The target was a RAMA domain-containing protein from Actinomycetes.

Target sequence: MPTLSINFDPVVIAHLLKASGDDTVHVTLSLSTGAQTSSSSPVTPHGPLAELMQADLIKAGTVLTFHQRRAKRSGRAVVTADGQLIVDGHASPFPSPSKAAEAVTGNVINGWTLWHVEGVGRTLDDLRRELDSRTSR

Starting binder sequence: HNASEIKISIELVLDKEDGRRRARLRRVMRVGGKERVLFEESYEDVDEKMLMRIMKKTMRMFETIYSLFGGGAEPSISITKKRRRR

Co-folded model of the target and the binder:
């Protein structure tokens, strides 16, 4: 249950305003994830992507794309460690592939058949079928 | 195959152009050295009150993203100044 709370003194605003009068001021907040982390307690994924992530069929940082040529729409998303999707052009993550697809397309649509793993051409639905075959009875 | 490092950044850029203060808020993702802008908003005629709101929004946005990575992400914060070309 890691939490982060950031507070700043309102005087910082005055300093930023003053500094930005003569210079360009950059305020950057960054998060890095990667193979180098030796954390003892990774995030447990939740939601509809959880099984795919636990089976290592998809992982945090996997890029998903789609293109709808007739509607001239496309989208890109990144899977988070807890199983949500961060979508290009949106500030908040989405809890499911279909919710992410709805946000980009403006229509209720099956995100499992829409989102493809970048560079591979497989849909999320293809990955579910692969999972089922690996856990076949 | 190399493991891709994922870096998610929230960048706020403040400057003054033609006597008007501007702000640009961006969320940027870098995977394997390739950078992509995920979200961008621009603000015109930024005063102290507006900048306060933008900064609070920026901090809350970062806190939310941090919580989604559950301690598997390394946070950093920097404030830098770059001299404007004249």
């Amino acid at each position: 249950m890691p939490t982060l709370s950031i507070n700043f003194d309102p005087v910082v605003i005055a300093h930023l305003l003053k500094a930005s009068g003569d210079d360009t001021v950059h305020v950057t907040l960054s998060l890095s994830t990667g193979a180098q982390t030796s954390s003892s307690s990774p995030v447990t994924p939740h939601g509809p992507l959880a099984e795919l992530m636990q089976a290592d069929l998809i992982k945090a940082g996997t890029v998903l794309t789609f293109h709808q040529r007739r509607a001239k729409r496309s989208g890109r998303a990144v899977v988070t460690a807890d199983g949500q999707l961060i979508v290009d052009g949106h500030a908040s993550p989405f809890p499911s592939p279909s919710k992410a697809a709805e946000a980009v397309t403006g229509n209720v649509i099956n995100g499992w058949t829409l989102w493809h793993v970048e560079g591979v051409g497989r849909t999320l639905d293809d990955l579910r079928r692969e999972l089922d075959s690996r856990t076949s009875r | 195959h190399n493991a891709s490092e994922i870096k998610i950044s929230i960048e706020l850029v403040l400057d003054k152009e033609d006597g008007r203060r501007r702000a640009r808020l961006r969320r940027v993702m870098r995977v394997g050295g390739k950078e992509r802008v995920l979200f961008e908003e621009s603000y015109e005629d930024v005063d102290e009150k507006m900048l306060m709101r933008i900064m609070k929004k920026t901090m809350r946005m970062f806190e939310t993203i941090y919580s989604l990575f559950g301690g598997g992400a390394e946070p950093s914060i920097s404030i830098t100044k770059k001299r404007r070309r004249r």

All structures and binding outcomes described here were computed predictions, not measurements.

## Round 1: positions 51, 59 and 86

Introducing L to F at position 51, M to R at position 59 and R to E at position 86 was predicted to leave binding about the same. On the binder's helix, F51 added target L16 to its contacts with I13 and L17. Binder R59 gave up methionine's packing against target F8 and L29 but hydrogen-bonded to the backbone of target I6, so gains and losses may have cancelled. Position 86 made no lasting contact in either form. The starting design remained the running best.

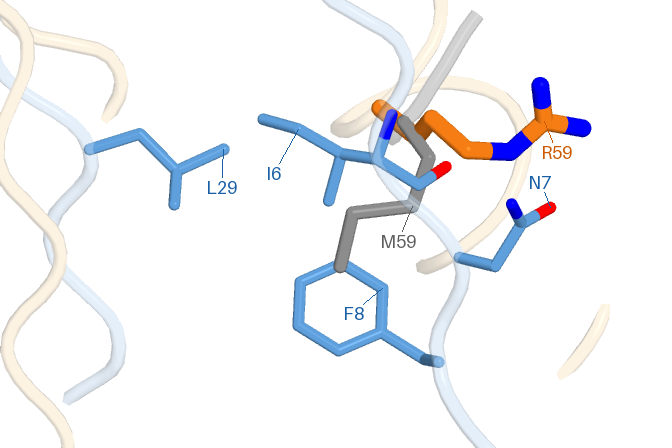
M to R at position 59, with the old side chain in gray, the new one in orange and target I6, N7, F8 and L29 in blue. Dashes in these pictures mark polar contacts in a single prediction; the description keeps to bonds found in a majority of the models.

## Round 2: positions 21, 38 and 58

In the variant with R to H at position 21, L to F at position 38 and T to A at position 58, the binder's predicted hold was far stronger. On the third strand, binder L38 had touched target D88 and paired with the backbone of G89. F38 kept both and spread across target R76, A77 and V78. Binder H21 lost a hydrogen bond to the backbone of target L17 but kept one to S20, while position 58 still only grazed target L29. The broad aromatic ring was the likeliest contributor, though it was not tested alone. All three changes were carried forward.

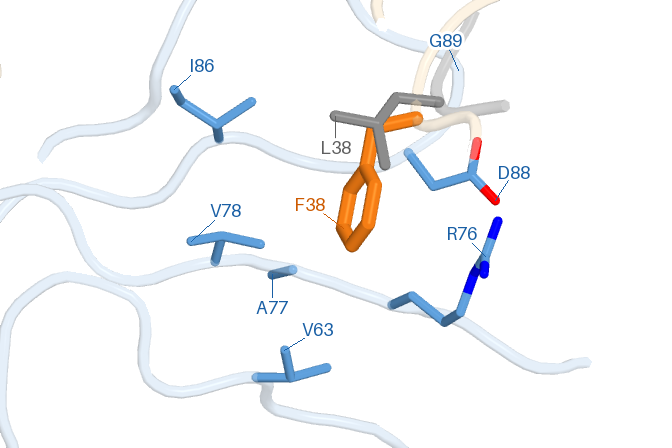
L to F at position 38, beside target R76, A77, V78, D88 and G89.

## Round 3: position 73

The binder bearing A to L at position 73 was predicted to stick better than the running best. In the loop before the fourth strand, alanine had reached only target L31, whereas leucine lay along L31, S32 and T33. The longer nonpolar side chain probably helped by covering more of this stretch. The change was kept.

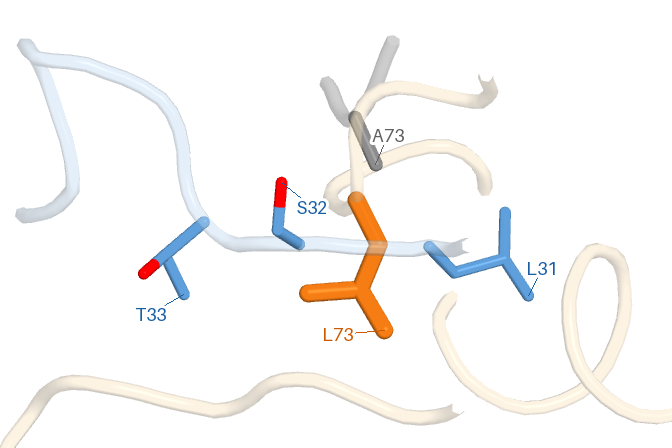
A to L at position 73, beside target L31, S32 and T33.

## Round 4: position 39

When F to Y at position 39 was introduced, the computed verdict was essentially no change. Both rings rested against target G89, H90 and A91 from the binder's third strand, and the added hydroxyl found no hydrogen-bond partner on the target. The running best retained F39.

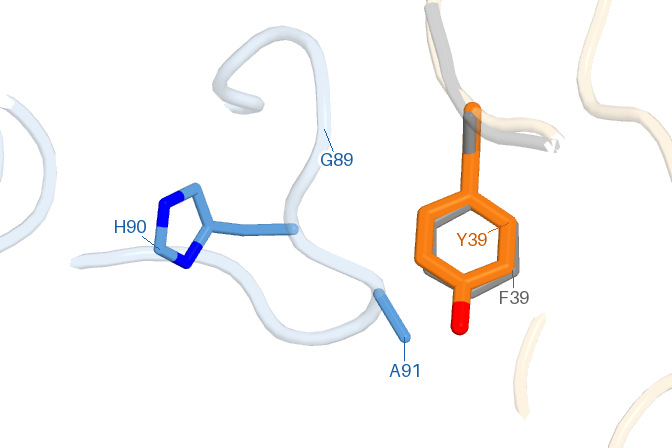
F to Y at position 39, beside target G89, H90 and A91.

## Round 5: positions 15, 27 and 63

With D to A at position 15, R to E at position 27 and E to D at position 63 engineered in, the binder was modelled as a far looser partner. On the second strand, binder R27 had hydrogen-bonded to the backbone of target V87, H90 and A91. Glutamate, which cannot donate such bonds, made no stable contact. On the helix, the shorter D63 lost target L4, S5 and a hydrogen bond to the I6 backbone, while binder A15 still touched target T24. Either set of losses could have mattered, and the changes were discarded.

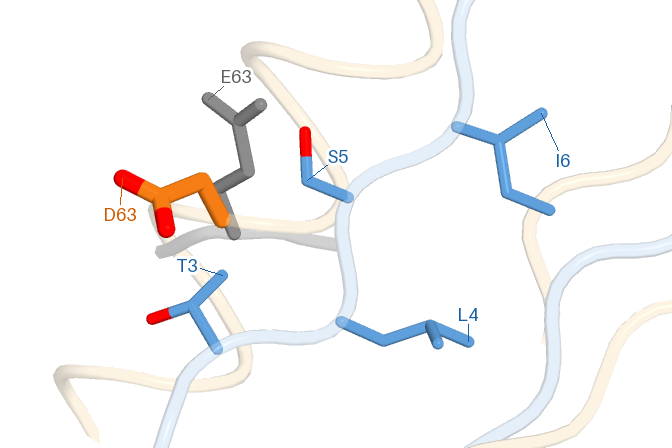
E to D at position 63, near target T3, L4, S5 and I6.

## Round 6: positions 63, 74 and 76

Introducing E to L at position 63, E to Q at position 74 and S to H at position 76 left predicted binding intact. Binder Q74 and H76 kept the fourth strand's backbone bonds to target S32 and S30, which need no particular side chain. Binder L63 touched only target L4. Its lost bond to target I6 seemed to cost little, pointing to position 27 as the likelier problem in round 5. Nothing was adopted.

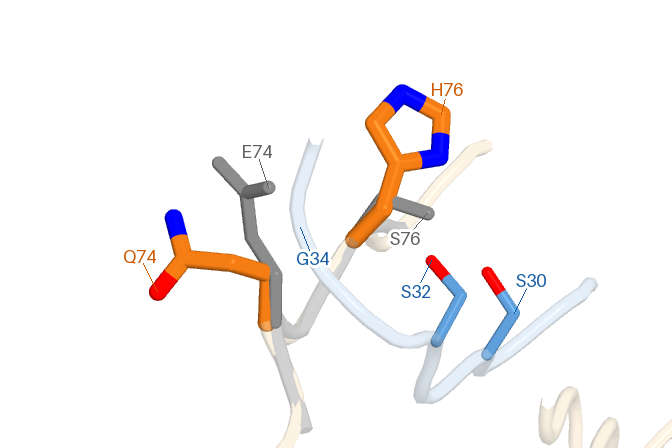
E to Q at position 74 and S to H at position 76, near target S30, S32 and G34.

## Round 7: positions 9, 15 and 68

In the variant with S to T at position 9, D to K at position 15 and L to A at position 68, the modelled hold was stronger. Near the helix's end, A68 shed leucine's packing against target D82, Q84 and P93, yet still touched T80 and bonded to the backbone of A81 and D82. Binder T9 lost a hydrogen bond to target S30, and binder K15 stayed against target T24. Alanine may have fitted the close backbone approach better, or lysine may have suited the acidic target D22 and D23 nearby, but the contacts did not settle it. All three changes entered the running best.

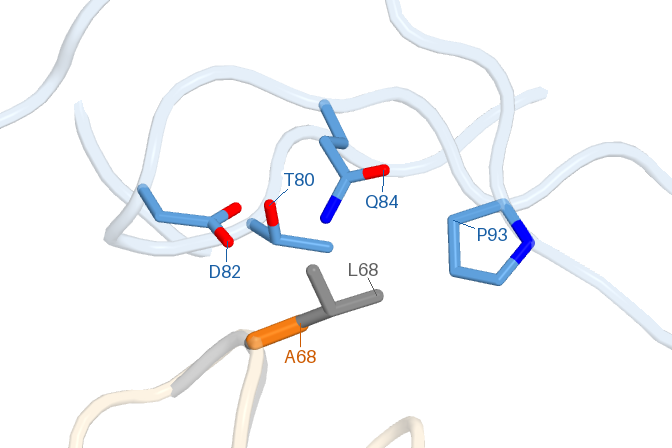
L to A at position 68, near target T80, D82, Q84 and P93.

## Round 8: positions 7, 47 and 76

The binder bearing K to L at position 7, D to F at position 47 and S to N at position 76 was expected to stick about as well as the running best. Binder L7 still touched target S32, F47 only brushed target L17, and N76 kept its backbone bond to target S30. The added hydrophobic groups apparently found little to bury against, and no change was retained.

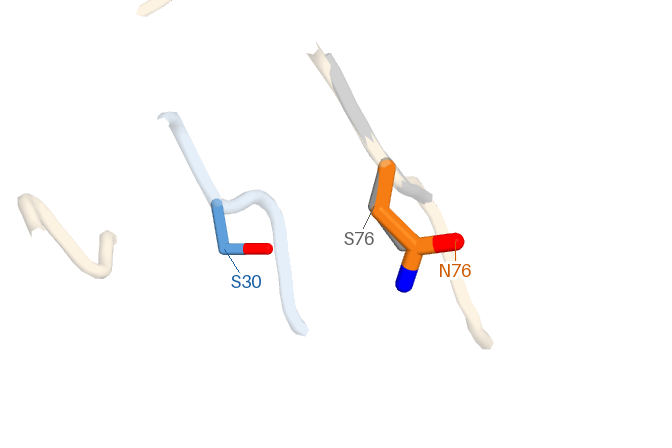
S to N at position 76, beside target S30.

## Round 9: positions 4, 11 and 50

For S to L at position 4, E to R at position 11 and M to L at position 50, the predicted verdict was no real change. Binder L4 reached target G61, and R11 on the first strand hydrogen-bonded to target T28 in place of H26, plausibly an even trade. Position 50 stayed off the interface. The running best stood.

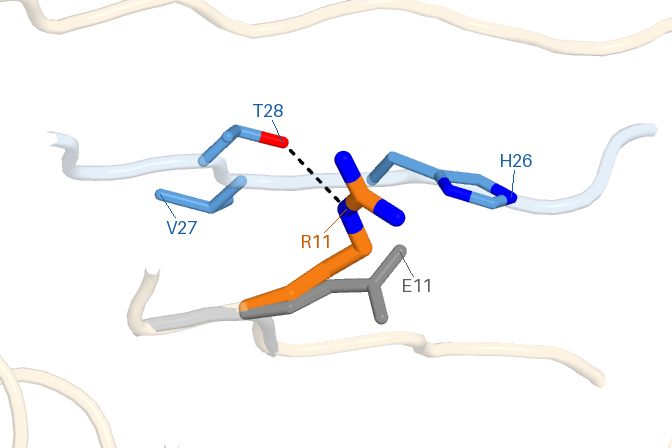
E to R at position 11, near target H26, V27 and T28.

## Round 10: positions 6, 8 and 31

Engineering in I to H at position 6, I to W at position 8 and V to L at position 31 gave a partner of much the same predicted affinity. The first strand kept its backbone bonds to target T33 and L31, and binder W8 reached target V78 and I86. However, binder H6 lost target G61, and binder L31 drew back from target G61 and V63. These losses may have offset the tryptophan's packing, and the changes were dropped.

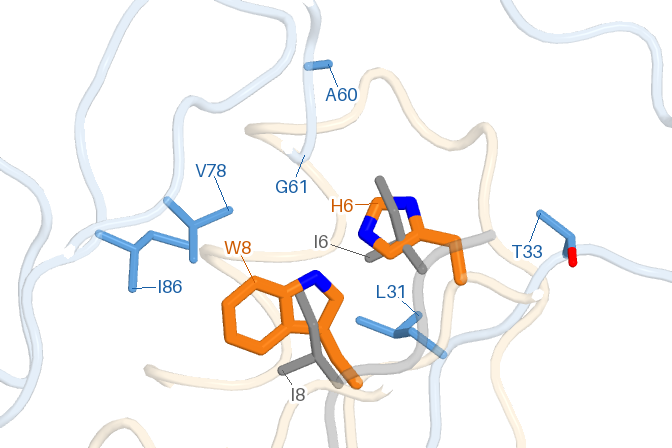
I to H at position 6 and I to W at position 8, near target L31, T33, G61, V78 and I86.

## Round 11: positions 36, 68 and 80

Introducing R to W at position 36, A to Y at position 68 and T to F at position 80 sharply lowered predicted binding. Binder W36 removed a positive charge from beside target R76 but forfeited a salt bridge to target E118. Binder Y68 added contacts with target M1, D82, Q84 and P93, and binder F80 leaned on target H26. The lost salt bridge or crowding at position 68 may have outweighed this extra packing, though neither was isolated. None of the changes was kept.

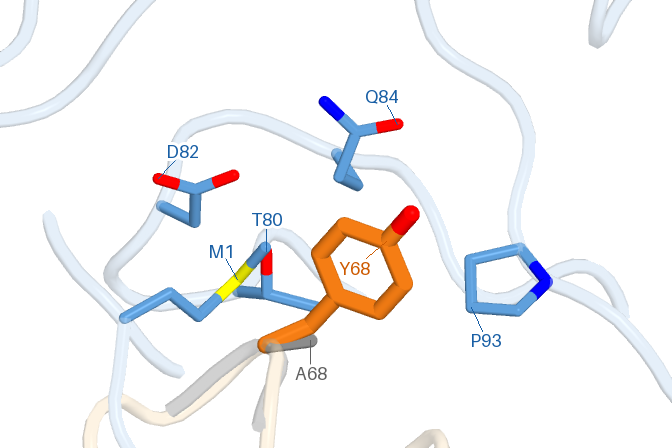
A to Y at position 68, near target M1, T80, D82, Q84 and P93.

## Round 12: positions 8, 56 and 62

In the variant with I to A at position 8, K to Y at position 56 and F to Y at position 62, the computed hold was about the same. Binder A8 preserved the backbone bond to target L31, suggesting that side-chain size mattered little there. On the helix, Y56 settled against target F8, while Y62 kept the ring's contacts with target L4, I6, L29, S30 and L31 and added a hydrogen bond to the S30 backbone. These additions brought no evident gain and were not adopted.

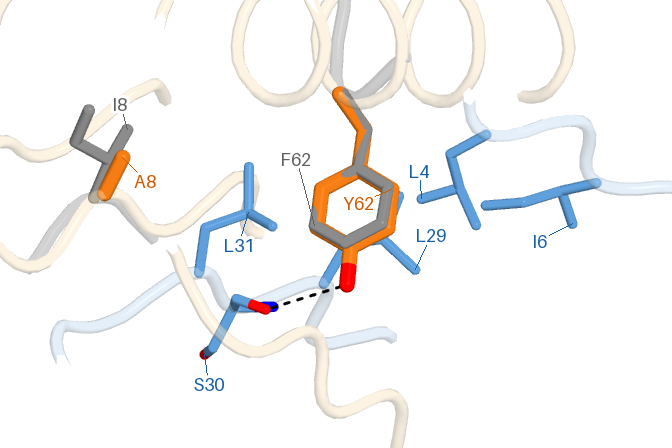
F to Y at position 62 and I to A at position 8, near target L4, I6, L29, S30 and L31.

## Round 13: position 77

The binder bearing I to M at position 77 was predicted to stick about as well as the running best. From the fourth strand, isoleucine had touched target I6 and L29, while methionine touched only L29. The contact with target I6 therefore appeared dispensable. Isoleucine stayed.

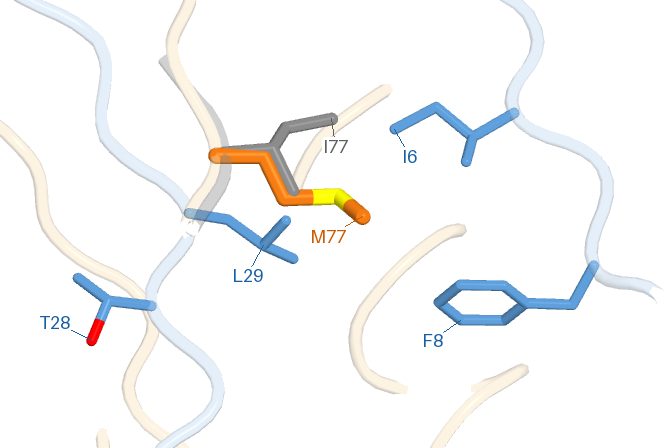
I to M at position 77, near target I6, F8, T28 and L29.

## Round 14: position 39

When F to G at position 39 was introduced, the computed verdict was severe impairment. Glycine lost all of the ring's packing against target G89, H90 and A91. Binder R27 also lost its bonds to the backbone of target V87 and A91, and binder V37 its bond to target R76. The ring probably both covered the target loop and supported neighbouring contacts, and glycine's flexibility may also have loosened the strand. F39 was retained.

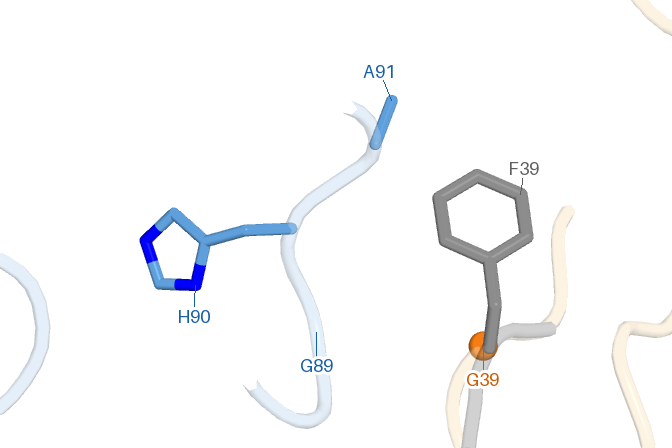
F to G at position 39, near target G89, H90 and A91.

## Round 15: positions 38, 68 and 78

With F to L at position 38, A to L at position 68 and S to N at position 78 built in, the binder was predicted to be a far looser partner. Binder L38 kept only target D88, losing R76, A77, V78 and the backbone bond to G89. Binder L68 gained target I86 and P93 but lost its backbone bond to D82, while binder N78 stayed paired with target T28. The result fitted the benefits suspected for F38 and A68, without separating them. The running best was unchanged.

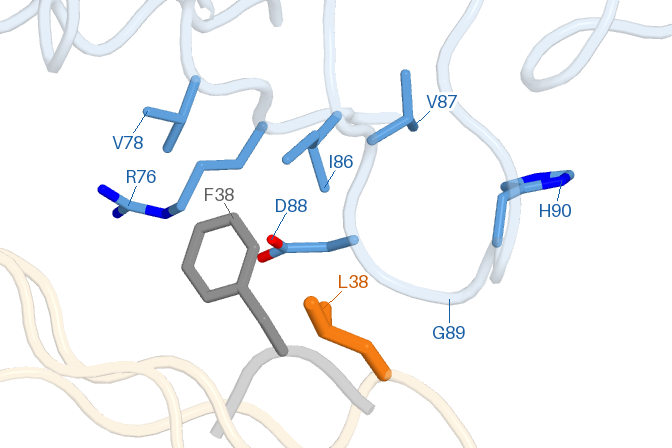
F to L at position 38, near target R76, V78, D88 and G89.

## Round 16: positions 11, 39 and 81

Introducing E to R at position 11, F to Y at position 39 and K to A at position 81 left modelled binding intact. Binder R11 hydrogen-bonded to target H26 as glutamate had, consistent with histidine's ability to donate or accept. Y39 again covered the same target loop as phenylalanine, and binder A81 still touched target D23 without lysine's charge. Nothing was carried forward.

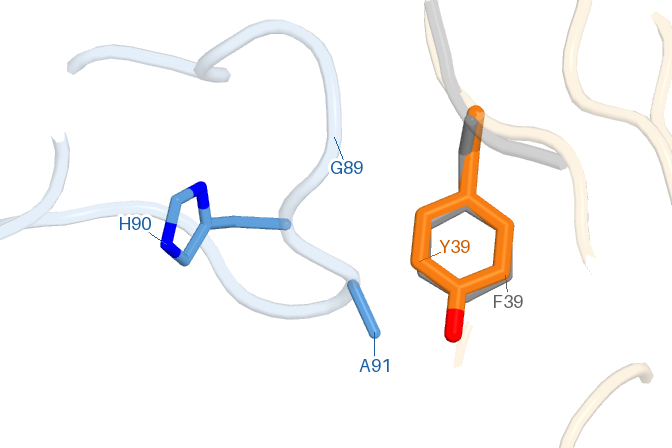
F to Y at position 39, shown with target G89, H90 and A91.

## Round 17: positions 6, 10 and 27

In the variant with I to Y at position 6, I to F at position 10 and R to M at position 27, the predicted hold was far weaker. Binder Y6 and F10 preserved their backbone bonds to target T33 and L29, and Y6 added packing against target T33 and A60. Binder M27, long but unable to donate side-chain hydrogen bonds, lost those to target V87, H90 and A91. As in round 5, removing the arginine was the likeliest cause, though it again came with other changes. All were discarded.

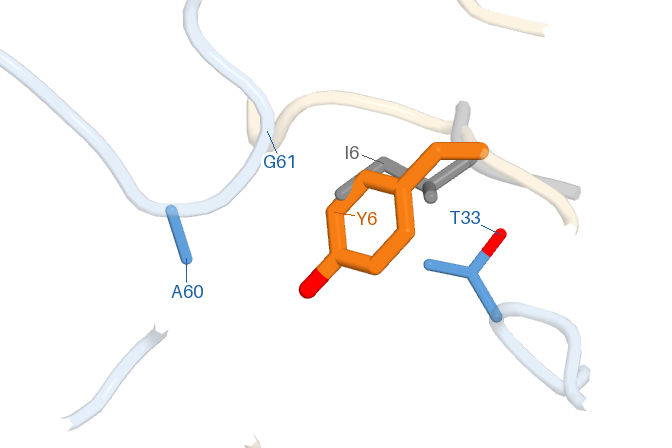
I to Y at position 6, beside target T33, A60 and G61.

## Round 18: position 80

The binder bearing T to I at position 80 was expected to stick about as well as the running best. Both residues bonded to target H26 through the backbone, and both are beta-branched and suit a strand, so threonine's hydroxyl seemed unnecessary. The change was not adopted.

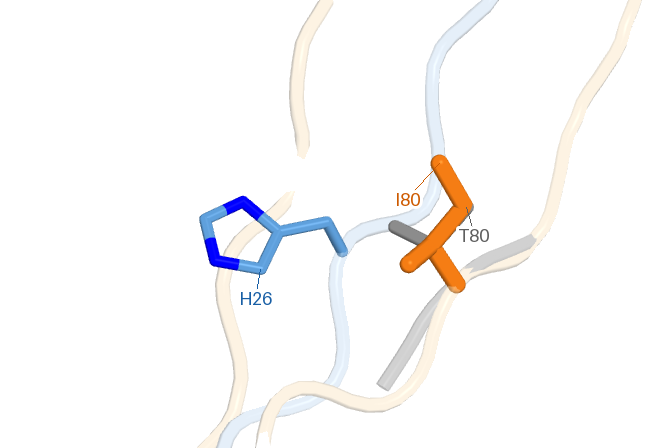
T to I at position 80, beside target H26.

## Round 19: positions 21, 39 and 62

For H to R at position 21, F to L at position 39 and F to I at position 62, the predicted verdict was little or no change. Binder R21 regained its bond to the backbone of target L17. L39 still covered target G89, H90 and A91, and I62 lost only target L4 from its packing partners. Substantial aliphatic side chains could apparently stand in for both rings. The running best stayed as it was.

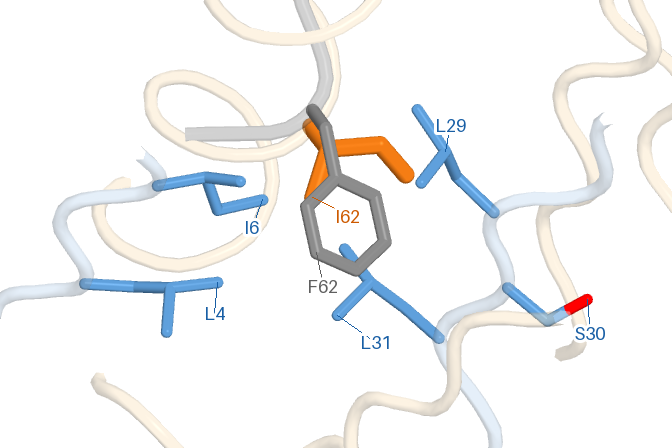
F to I at position 62, near target L4, I6, L29, S30 and L31.

## The overall best design

The best design emerged from round 7 and was predicted to bind far better than the start. It carried R to H at position 21, L to F at position 38, T to A at position 58, A to L at position 73, S to T at position 9, D to K at position 15 and L to A at position 68.

Final binder sequence: HNASEIKITIELVLKKEDGRHRARLRRVMRVGGKERVFFEESYEDVDEKMLMRIMKKAMRMFETIYSAFGGGLEPSISITKKRRRR

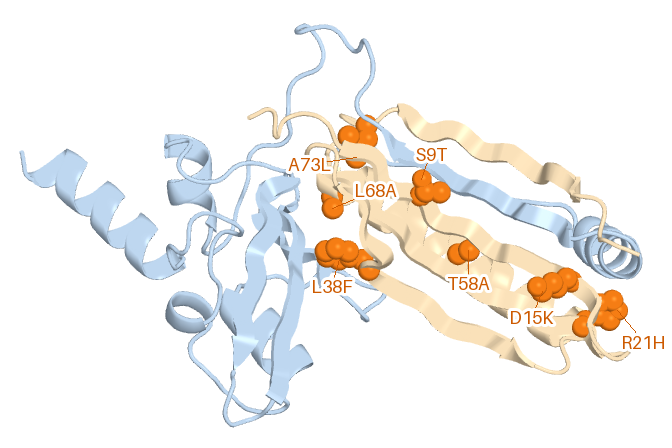
The final complex, with the target in pale blue, the binder in pale orange and side chains that differ from the start as orange spheres.

## What the predictions favored

The predictions favored a binder whose first and fourth strands paired along either side of the target segment from T24 to T33. These backbone bonds survived varied side chains, and substitutions at binder positions 8, 74 and 76 made little apparent difference. The binder's helix supplied nonpolar packing, with L51, M52, M55, M59 and F62 collectively covering target I6, F8, I13, L17, L29 and L31.

Side-chain choice appeared to matter most against target R76 to A91. Binder position 39 needed a sizeable hydrophobic group, with phenylalanine, tyrosine and leucine all serving. Leucine was also favored over alanine at binder position 73, against target L31 to T33. Evidence from combined changes pointed to arginine at position 27 to bond with the target's backbone, phenylalanine at 38 to cover target R76 to V78, and a small residue at 68. More tentatively, it supported arginine at 36 for the salt bridge to target E118.

The predictions argued against glycine at position 39 and, less directly, against replacing binder R27, shrinking F38 or enlarging A68. Extra bulk or an extra hydrogen bond did not reliably improve predicted binding, and every large decline came with lost contacts somewhere along target R76 to A91.